# Editing a nanobody against an Alphaproteobacterial acyl-CoA thioesterase, one variant at a time

The target here is an acyl-CoA thioesterase from Alphaproteobacteria (possibly one domain of it), and the binder is a nanobody, a single antibody domain of 116 residues. Each variant is built on the best sequence so far, which I call the parent sequence. Everything below is computed, not measured: the structures are predictions, and the binding outcomes are judged from how those predicted interfaces score.

Target sequence: MLTNTRVIRVQWGDCDPAGIVFYPRYFEWFDACSILLFEKATGMTKIRMLEKYHGAGLALLEARATFKVASQYGDDIEIETRVSEFRRSSFFMHHRVMKGDVLALEGFETRVWTTRDANDNNRMRSAPIPPEVRAGFDRA

Starting binder sequence: EVQLVESGGGLVQAGGSLGLSCSASGLTETIKYMGWYRQAPGKQREFVARINDSGRPNYADTVKGRFTISRDNAKNTVYLQMNSLKPEDTAVYYCSSIFESQLSYWGQGTLVTVSS

Predicted structure:
């Protein structure tokens, strides 16, 4: 199953007054990581995906995280992202945040493939994941 | 297509040294990080070392002081000099790259065996 790994050096602006990563930053990073994984799978940018798939979105239905080890200014963290399960229209993202060999945090997202309604350009609808998009995840 | 090719693996006696290299090809963008991970039989892949495009290295605690990572940006090649090798260093060593787009790629791996 396709994965992507992103390295983030924790900056001053990522931290709260206690000197550890302000927790919403992780969700911001997970969102970017999920987009990057789909870009890797399709070989196209998010903007090109929007054009090709008529406003296709990776709409978020649920996001949660399990916090194990705090990260601080100057830490290098790795975020490994994968799709843990595909359904017809929905899919589940799994993010592993590593500090060296230590699992610092796990992120989980439930997302659904959406596209613009054929008869109402202001409406988004869930839709089946295109077969060619789904096939992009079968690469090593 | 991005390809990473490791070389330099082999058999070495404990206390010895070995140099690994990895060349990247098929590039359409700048490589931000290059690095090394390793996987011993029956164990999870673990971080060894990483170096950014400015030459700033990071090491796993288990290899600090023994291993040195360096890179040649003009050749898109990363090196790992491994000194004072121990049997516990026996593993398949994988090259990795992370591009400025934050996409990551892996090599096929090269086997390092450290005999006592």
């Amino acid at each position: 199953m396709l994965t992507n790994t992103r390295v983030i050096r924790v900056q001053w602006g990522d931290c709260d007054p206690a000197g550890i990563v302000f927790y919403p930053r992780y969700f911001e990073w997970f969102d970017a990581c999920s987009i990057l994984l789909f870009e890797k799978a399709t070989g196209m940018t998010k903007i090109r995906m929007l054009e090709k798939y008529h406003g296709a979105g990776l709409a978020l239905l649920e996001a949660r995280a399990t916090f194990k080890v705090a990260s601080q200014y100057g830490d290098d963290i790795e975020i490994e992202t994968r799709v843990s399960e595909f359904r017809r229209s929905s899919f589940f993202m799994h993010h592993r945040v590593m500090k060296g060999d230590v699992l610092a945090l796990e992120g989980f997202e439930t997302r659904v493939w959406t596209t613009r309604d054929a008869n109402d350009n202001n409406r988004m609808r869930s839709a089946p994941i295109p077969p060619e998009v789904r096939a992009g995840f079968d690469r090593a | 297509e991005v390809q990473l090719v490791e070389s330099g693996g082999g058999l070495v006696q404990a206390g010895g040294s070995l140099g690994l290299s990895c060349s990247a090809s098929g590039l359409t963008e700048t490589i931000k990080y290059m690095g090394w991970y390793r996987q011993a039989p029956g164990k999870q892949r673990e971080f060894v070392a990483r170096i950014n495009d400015s030459g700033r290295p990071n090491y796993a605690d288990t290899v600090k002081g023994r291993f040195t990572i360096s890179r040649d940006n003009a050749k898109n090649t990363v090196y790992l000099q491994m000194n004072s090798l121990k049997p516990e260093d026996t593993a398949v060593y994988y090259c990795s790259s992370i591009f400025e787009s934050q996409l990551s790629y892996w090599g096929q791996g090269t086997l390092v065996t450290v005999s006592s």

Numbering simply counts along each chain, so it won't match the usual antibody schemes.

In the starting model, the nanobody sits on the target's N-terminal strand (N4, T5, R6, V7, R9), with D76 and E78 on neighboring strands, L36 and K40 on a helix, and a loop at G100 and D101. Three regions of the binder do the work. From CDR1, Y33 packs against the target's V7. From CDR2, R50 forms a salt bridge with E78 and also packs on it and V7, R56 pairs with D76 while lying against R9, and N58 hydrogen-bonds to D76.

CDR3 covers the rest. I98 packs on T5 and V7, Q102 reaches N4, R6 and L36, L103 packs on L36 and K40, and S104 bonds to N4, T5 and K40. The framework helps too: Y37 hydrogen-bonds to E78, and F47 packs on G100 while its backbone bonds to D101. One blemish is the binder's E46, which sits near D101, another negative charge.

## 1. L to D at position 103

This edit is in CDR3, where the binder's L103 packs on the target's L36 and K40. Following L to D at position 103, the modelled complex shows strongly impaired binding, and the parent sequence stays as it is. The prediction no longer settles on a reliable placement, so there are no new contacts to read. A likely reason is that a charged side chain is a poor replacement for a greasy one against L36, even with the positive K40 nearby.

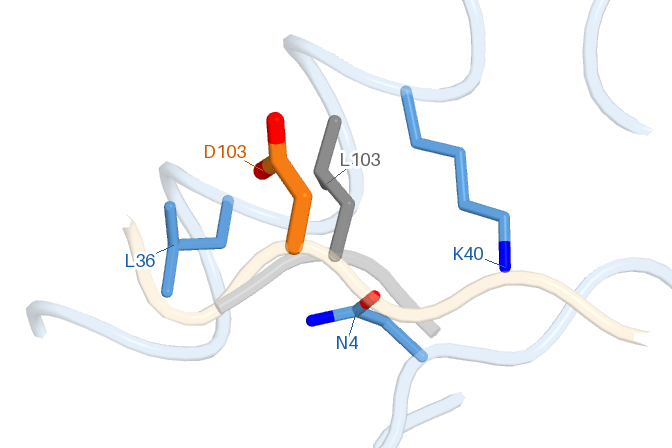
Close-up of L to D at position 103, old side chain in gray and new one in orange, with target residues N4, L36 and K40 in blue. The close-ups each come from a single predicted structure, whose polar contacts are dashed; some don't hold up in repeat predictions, and the text doesn't count them.

## 2. R to Y at position 50, S to T at position 104

R50 in CDR2 holds E78 through a salt bridge and packs on V7. S104 in CDR3 bonds to N4 and K40 through its backbone, and its side chain bonds to N4 and to the backbone of T5. Relative to the parent sequence, this pair of edits is predicted to disfavor complex formation by a wide margin, and neither is kept. The binder has no dependable position in the model. Tyrosine cannot supply the positive charge that faces E78, which probably hurts, but the two edits aren't separated here.

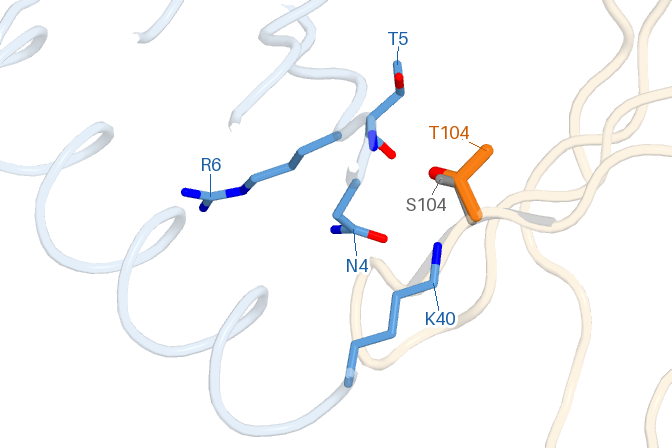
Close-up of S to T at position 104, laid onto the earlier design's pose, with target residues N4, T5, R6 and K40.

## 3. Y to F at position 33, L to F at position 103, S to R at position 104

Three contact residues change together. Y33 packs on V7, L103 packs on L36 and K40, and S104 carries the hydrogen bonds to N4, T5 and K40. The triple variant is a drop: it is predicted to bind the target far worse than the parent sequence, which stays in place. The modelled pose is too uncertain to give contacts. One plausible contributor is R104, which would bring a positive charge close to the target's K40, though the blame can't be assigned to any single edit.

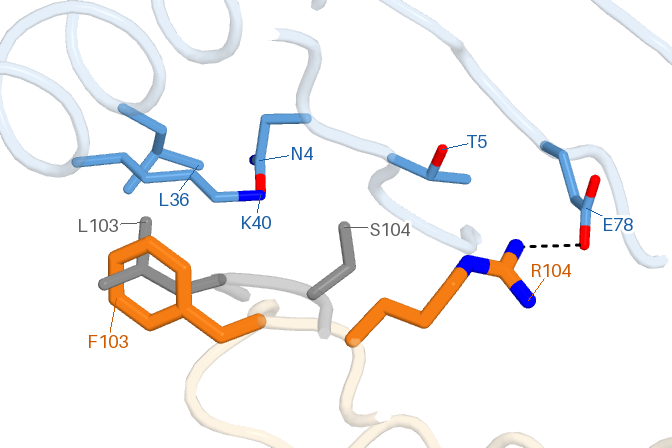
Close-up of S to R at position 104 and L to F at position 103, with target residues N4, T5, L36, K40 and E78.

## 4. Y to V at position 33

Here Y33 changes alone. In the parent sequence its ring lies against the target's V7. Following Y to V at position 33, the complex shows impaired binding in the prediction, a plain loss, and the edit is not carried forward. The pose survives and V33 still packs on V7. The losses are next door: Y37 no longer packs on E78, and R50 no longer packs on V7. Valine is smaller and has no aromatic ring, so it probably fills this spot less well and supports its neighbors less.

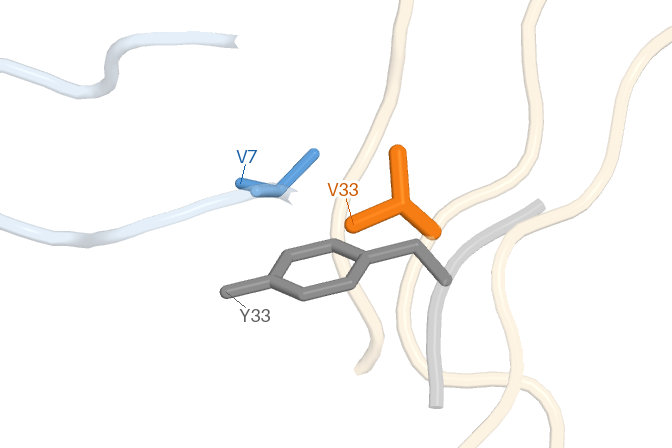
Close-up of Y to V at position 33, with target residue V7.

## 5. N to H at position 58, I to V at position 98, L to I at position 103

N58 hydrogen-bonds to D76, I98 packs on T5 and V7, and L103 packs on L36 and K40. Relative to the parent sequence, the three edits together seem to leave predicted complex formation about unaffected, so the parent sequence is unchanged. In the model, H58 has no lasting contact with the target and V98 only grazes T5 and V7, while I103 keeps the packing on L36 and K40. Isoleucine is as greasy as leucine and similar in size, which likely explains why that contact holds.

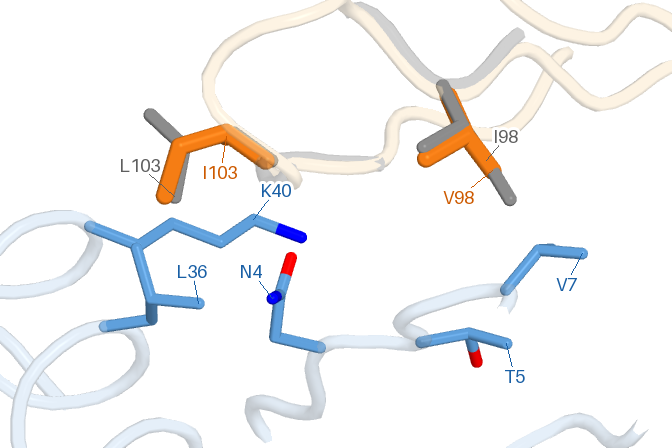
Close-up of L to I at position 103 and I to V at position 98, with target residues N4, T5, V7, L36 and K40.

## 6. R to P at position 50, N to T at position 58, I to L at position 98

R50 is the salt-bridge partner of E78, N58 bonds to D76, and I98 packs on T5 and V7. This variant is a drop, predicted to bind the target far worse, and none of its edits is kept. The model offers no trustworthy arrangement of the two chains. Proline has neither the charge nor the reach of arginine, so E78 probably loses its partner, but the other two edits may contribute as well.

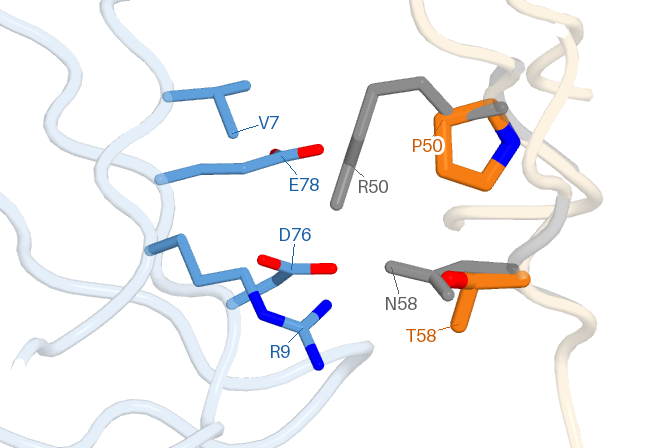
Close-up of R to P at position 50 and N to T at position 58, laid onto the earlier design's pose, with target residues V7, R9, D76 and E78.

## 7. R to M at position 50, Q to W at position 102

R50 again faces E78 and V7. Q102 sits in CDR3, where its backbone bonds to N4 and its side chain bonds to R6 and packs on R6 and L36. Following these two edits, the complex shows severely impaired binding in the prediction, and the parent sequence stands. No contacts can be read with confidence. Methionine is long like arginine but uncharged, so length alone may not be enough opposite E78. The bulky tryptophan could be equally responsible.

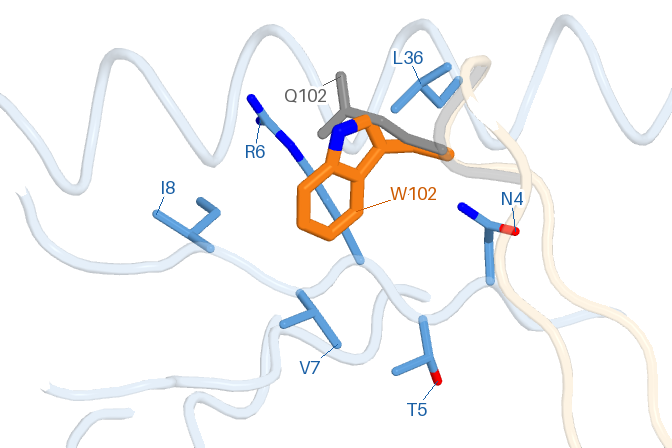
Close-up of Q to W at position 102, laid onto the earlier design's pose, with target residues N4, T5, R6, V7, I8 and L36.

## 8. R to T at position 56, Q to N at position 102, S to R at position 104

R56 pairs with D76 and lies along R9, Q102 bonds to N4 and R6, and S104 bonds to N4, T5 and K40. Relative to the parent sequence, this trio is expected to disfavor complex formation strongly, and it is not carried forward. The placement of the binder is lost in the model. Two charge problems are plausible: T56 gives up the pairing with D76, and R104 adds a positive charge near K40. The variant can't say which matters more, or whether N102 plays a part.

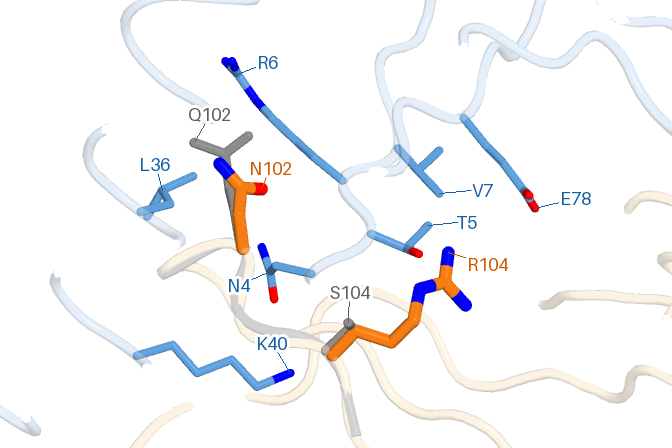
Close-up of S to R at position 104 and Q to N at position 102, laid onto the earlier design's pose, with target residues N4, T5, R6, V7, L36, K40 and E78.

## 9. Y to D at position 33, R to K at position 50, Y to L at position 105

Y33 packs on V7, R50 bridges to E78, and Y105, late in CDR3, makes only a glancing contact with K40. The variant is a drop, with much worse predicted binding than the parent sequence, which remains the reference. There is again no pose firm enough to interpret. D33 puts a negative charge against the greasy V7 and in the neighborhood of E78, which is a likely problem. Lysine does keep the positive charge at position 50, but its effect is hidden by the other edits.

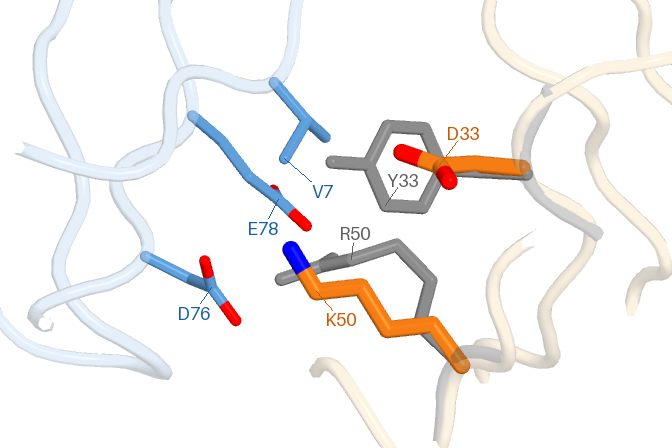
Close-up of R to K at position 50 and Y to D at position 33, laid onto the earlier design's pose, with target residues V7, D76 and E78.

## 10. Q to Y at position 102

This time position 102 changes alone. Q102 bonds to N4 through its backbone and to R6 through its side chain, and packs on R6 and L36. Following Q to Y at position 102, the complex shows heavily impaired binding in the prediction, and glutamine stays. The model finds no stable placement to describe. The natural inference is that a large aromatic side chain doesn't fit where a smaller polar one sits beside R6.

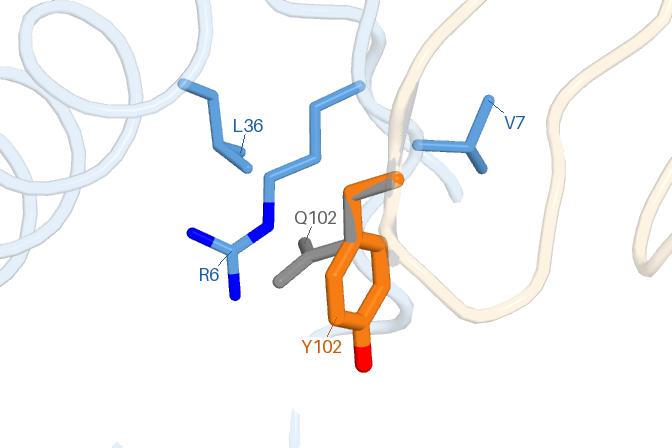
Close-up of Q to Y at position 102, with target residues R6, V7 and L36.

## 11. F to L at position 99

F99 lies in CDR3 but has no steady contact with the target. Relative to the parent sequence, F to L at position 99 seems to favor complex formation in the prediction, a plain gain, and L99 joins the parent sequence. The new leucine doesn't touch the target either, and the neighboring I98 even stops packing on T5. The contacts therefore don't explain the gain.

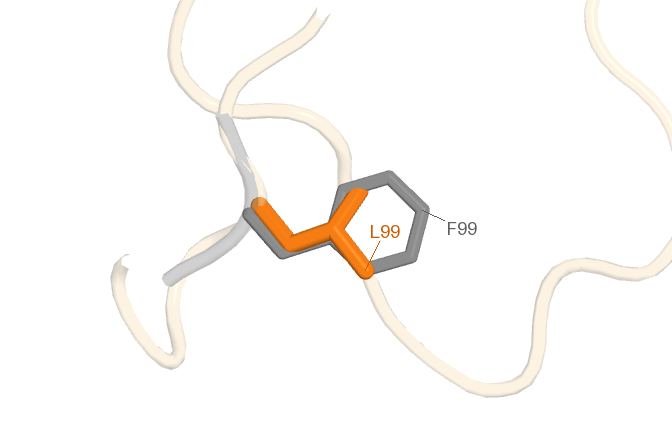
Close-up of F to L at position 99, where no target residue is close enough to be drawn.

## 12. S to Y at position 101, L to V at position 103

S101 only brushes the target's L36, while L103 packs on L36 and K40. The double variant is a drop, predicted to bind the target far worse, so both residues stay as they were. The model can't place the binder reliably. Y101 adds a lot of bulk right beside L36, and that may be the trouble. Valine is also a little smaller than leucine, and the two effects aren't separated.

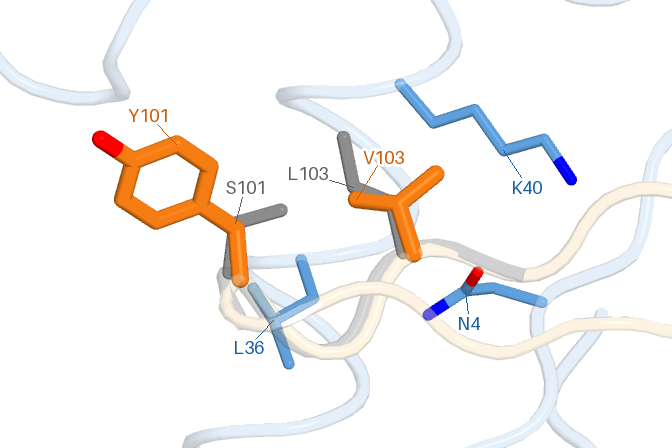
Close-up of L to V at position 103 and S to Y at position 101, with target residues N4, L36 and K40.

## 13. S to D at position 54, Q to N at position 102, S to N at position 104

S54 in CDR2 has no steady contact with the target. Q102 bonds to N4 and R6 and packs on R6 and L36, and S104 bonds to N4, T5 and K40. Following these three edits, the complex shows improved binding in the prediction, and all three are carried forward. N102 keeps its backbone bond to N4 and its packing on R6, but gives up the side-chain bond to R6 and the contact with L36. N104 keeps the backbone bonds to N4 and K40 and the bond to T5's backbone, and gains a side-chain bond to K40. That extra polar reach may help, though D54 and N102 could matter just as much.

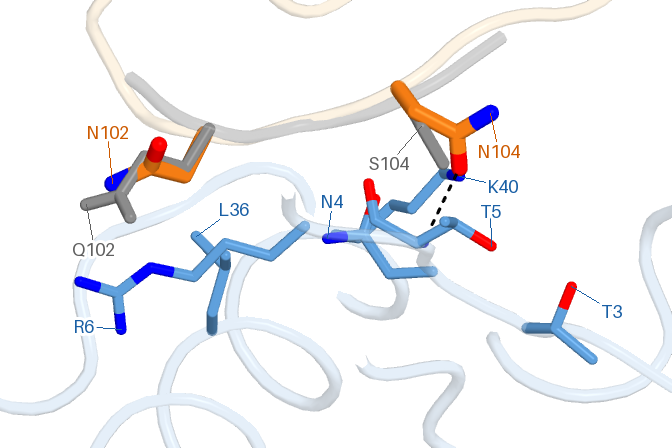
Close-up of S to N at position 104 and Q to N at position 102, with target residues T3, N4, T5, R6, L36 and K40.

## 14. G to L at position 55

G55 is in CDR2 and has no steady contact with the target. Relative to the parent sequence, G to L at position 55 seems to leave predicted complex formation about unaffected, and glycine stays. L55 makes no steady contact either, which fits the flat result.

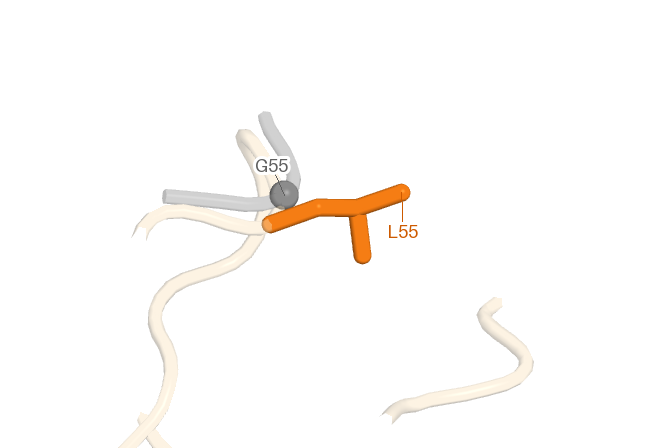
Close-up of G to L at position 55, where no target residue is close enough to be drawn.

## 15. R to V at position 50

Now R50 changes alone. It still bridges to E78 and packs on V7 and E78. The R to V variant is a drop: predicted binding is far worse, and arginine stays. No credible pose remains. Valine might suit V7, but it is short and uncharged, so it can't answer E78, and that is the likely cause.

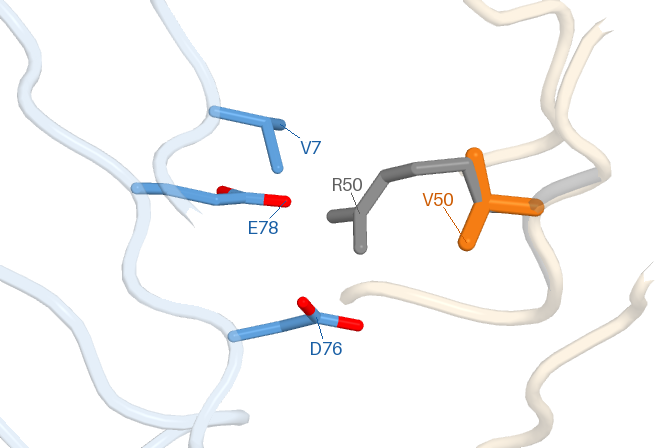
Close-up of R to V at position 50, laid onto the earlier design's pose, with target residues V7, D76 and E78.

## 16. R to L at position 50, N to Q at position 58

R50 has the same role as before, while N58 in the current parent sequence only lightly touches D76. Following this pair of edits, the complex shows badly impaired binding in the prediction, and neither is kept. The interface can't be resolved in the model. Leucine, like valine, lacks the charge that E78 pairs with, so it is the likelier culprit, though glutamine's share is unknown.

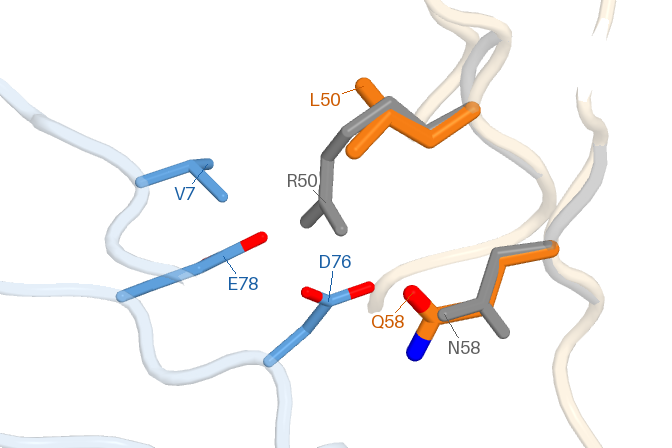
Close-up of R to L at position 50 and N to Q at position 58, laid onto the earlier design's pose, with target residues V7, D76 and E78.

## 17. N to S at position 52, N to D at position 102, N to D at position 104

N52 in CDR2 has no steady contact with the target. N102 bonds to N4 and packs on R6, and N104 bonds to N4, T5 and K40. Relative to the parent sequence, the trio seems to leave complex formation about where it was in the prediction, so it is not carried forward. The model does show new salt bridges, D102 with R6 and D104 with K40, and the backbone bonds persist. Opposite charges pair as expected, yet the contacts don't show why this brings no predicted gain.

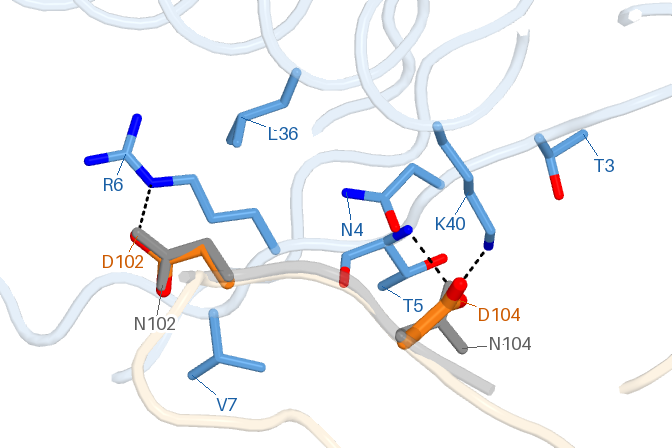
Close-up of N to D at positions 104 and 102, with target residues T3, N4, T5, R6, V7, L36 and K40.

## 18. N to S at position 52, P to T at position 57

Both residues are in CDR2, and neither has a steady contact with the target. The double variant is a keeper: it is predicted to bind the target better, and both edits join the parent sequence. S52 and T57 don't touch the target either, and N104 loses its side-chain bond to K40. Nothing in the contacts accounts for the gain, and the two edits can't be told apart.

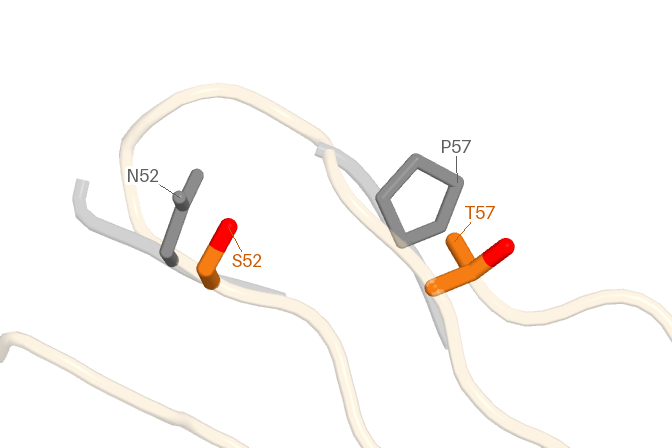
Close-up of N to S at position 52 and P to T at position 57, where no target residue is close enough to be drawn.

## The best design

This last variant is the overall best, with predicted binding far better than the start. It carries S52, D54, T57, L99, N102 and N104.

Final binder sequence: EVQLVESGGGLVQAGGSLGLSCSASGLTETIKYMGWYRQAPGKQREFVARISDDGRTNYADTVKGRFTISRDNAKNTVYLQMNSLKPEDTAVYYCSSILESNLNYWGQGTLVTVSS

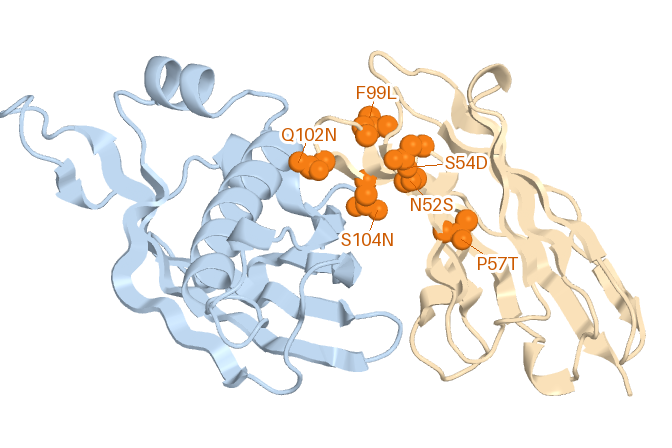
The whole final complex, with the target in pale blue, the binder in pale orange, and the side chains that differ from the start as orange spheres.

## What this target wants from a binder

The predictions favor an arginine at position 50, where the target offers E78 beside V7. Every variant that changes it fares far worse, and the valine edit shows this on its own. Lysine is the one open question, since it was only tried alongside other edits.

At position 33, a tyrosine against V7 is favored. Valine alone costs something, and the phenylalanine and aspartate edits appear only in mixed variants that do badly. At position 103, the L36 and K40 patch calls for a greasy side chain: leucine works, isoleucine looks tolerable, and aspartate is strongly disfavored.

Near R6, position 102 favors a modest polar side chain. Tyrosine alone is a large loss, while asparagine sits in the best design. At position 104, asparagine is compatible with the bonds to N4, T5 and K40. Arginine is best avoided there given K40's charge, though that evidence comes only from combined edits. Added negative charge at 102 and 104 forms salt bridges in the model without a predicted gain.

The evidence is thinner for position 58, facing D76, and position 98, near V7, because neither was tested alone. The best design keeps asparagine and isoleucine there. It also keeps R56, which still packs on R9 but no longer pairs with D76.

Finally, residues away from the interface deserve attention. L99 brings a predicted gain without touching the target, as does the S52 and T57 pair, and the contacts explain neither.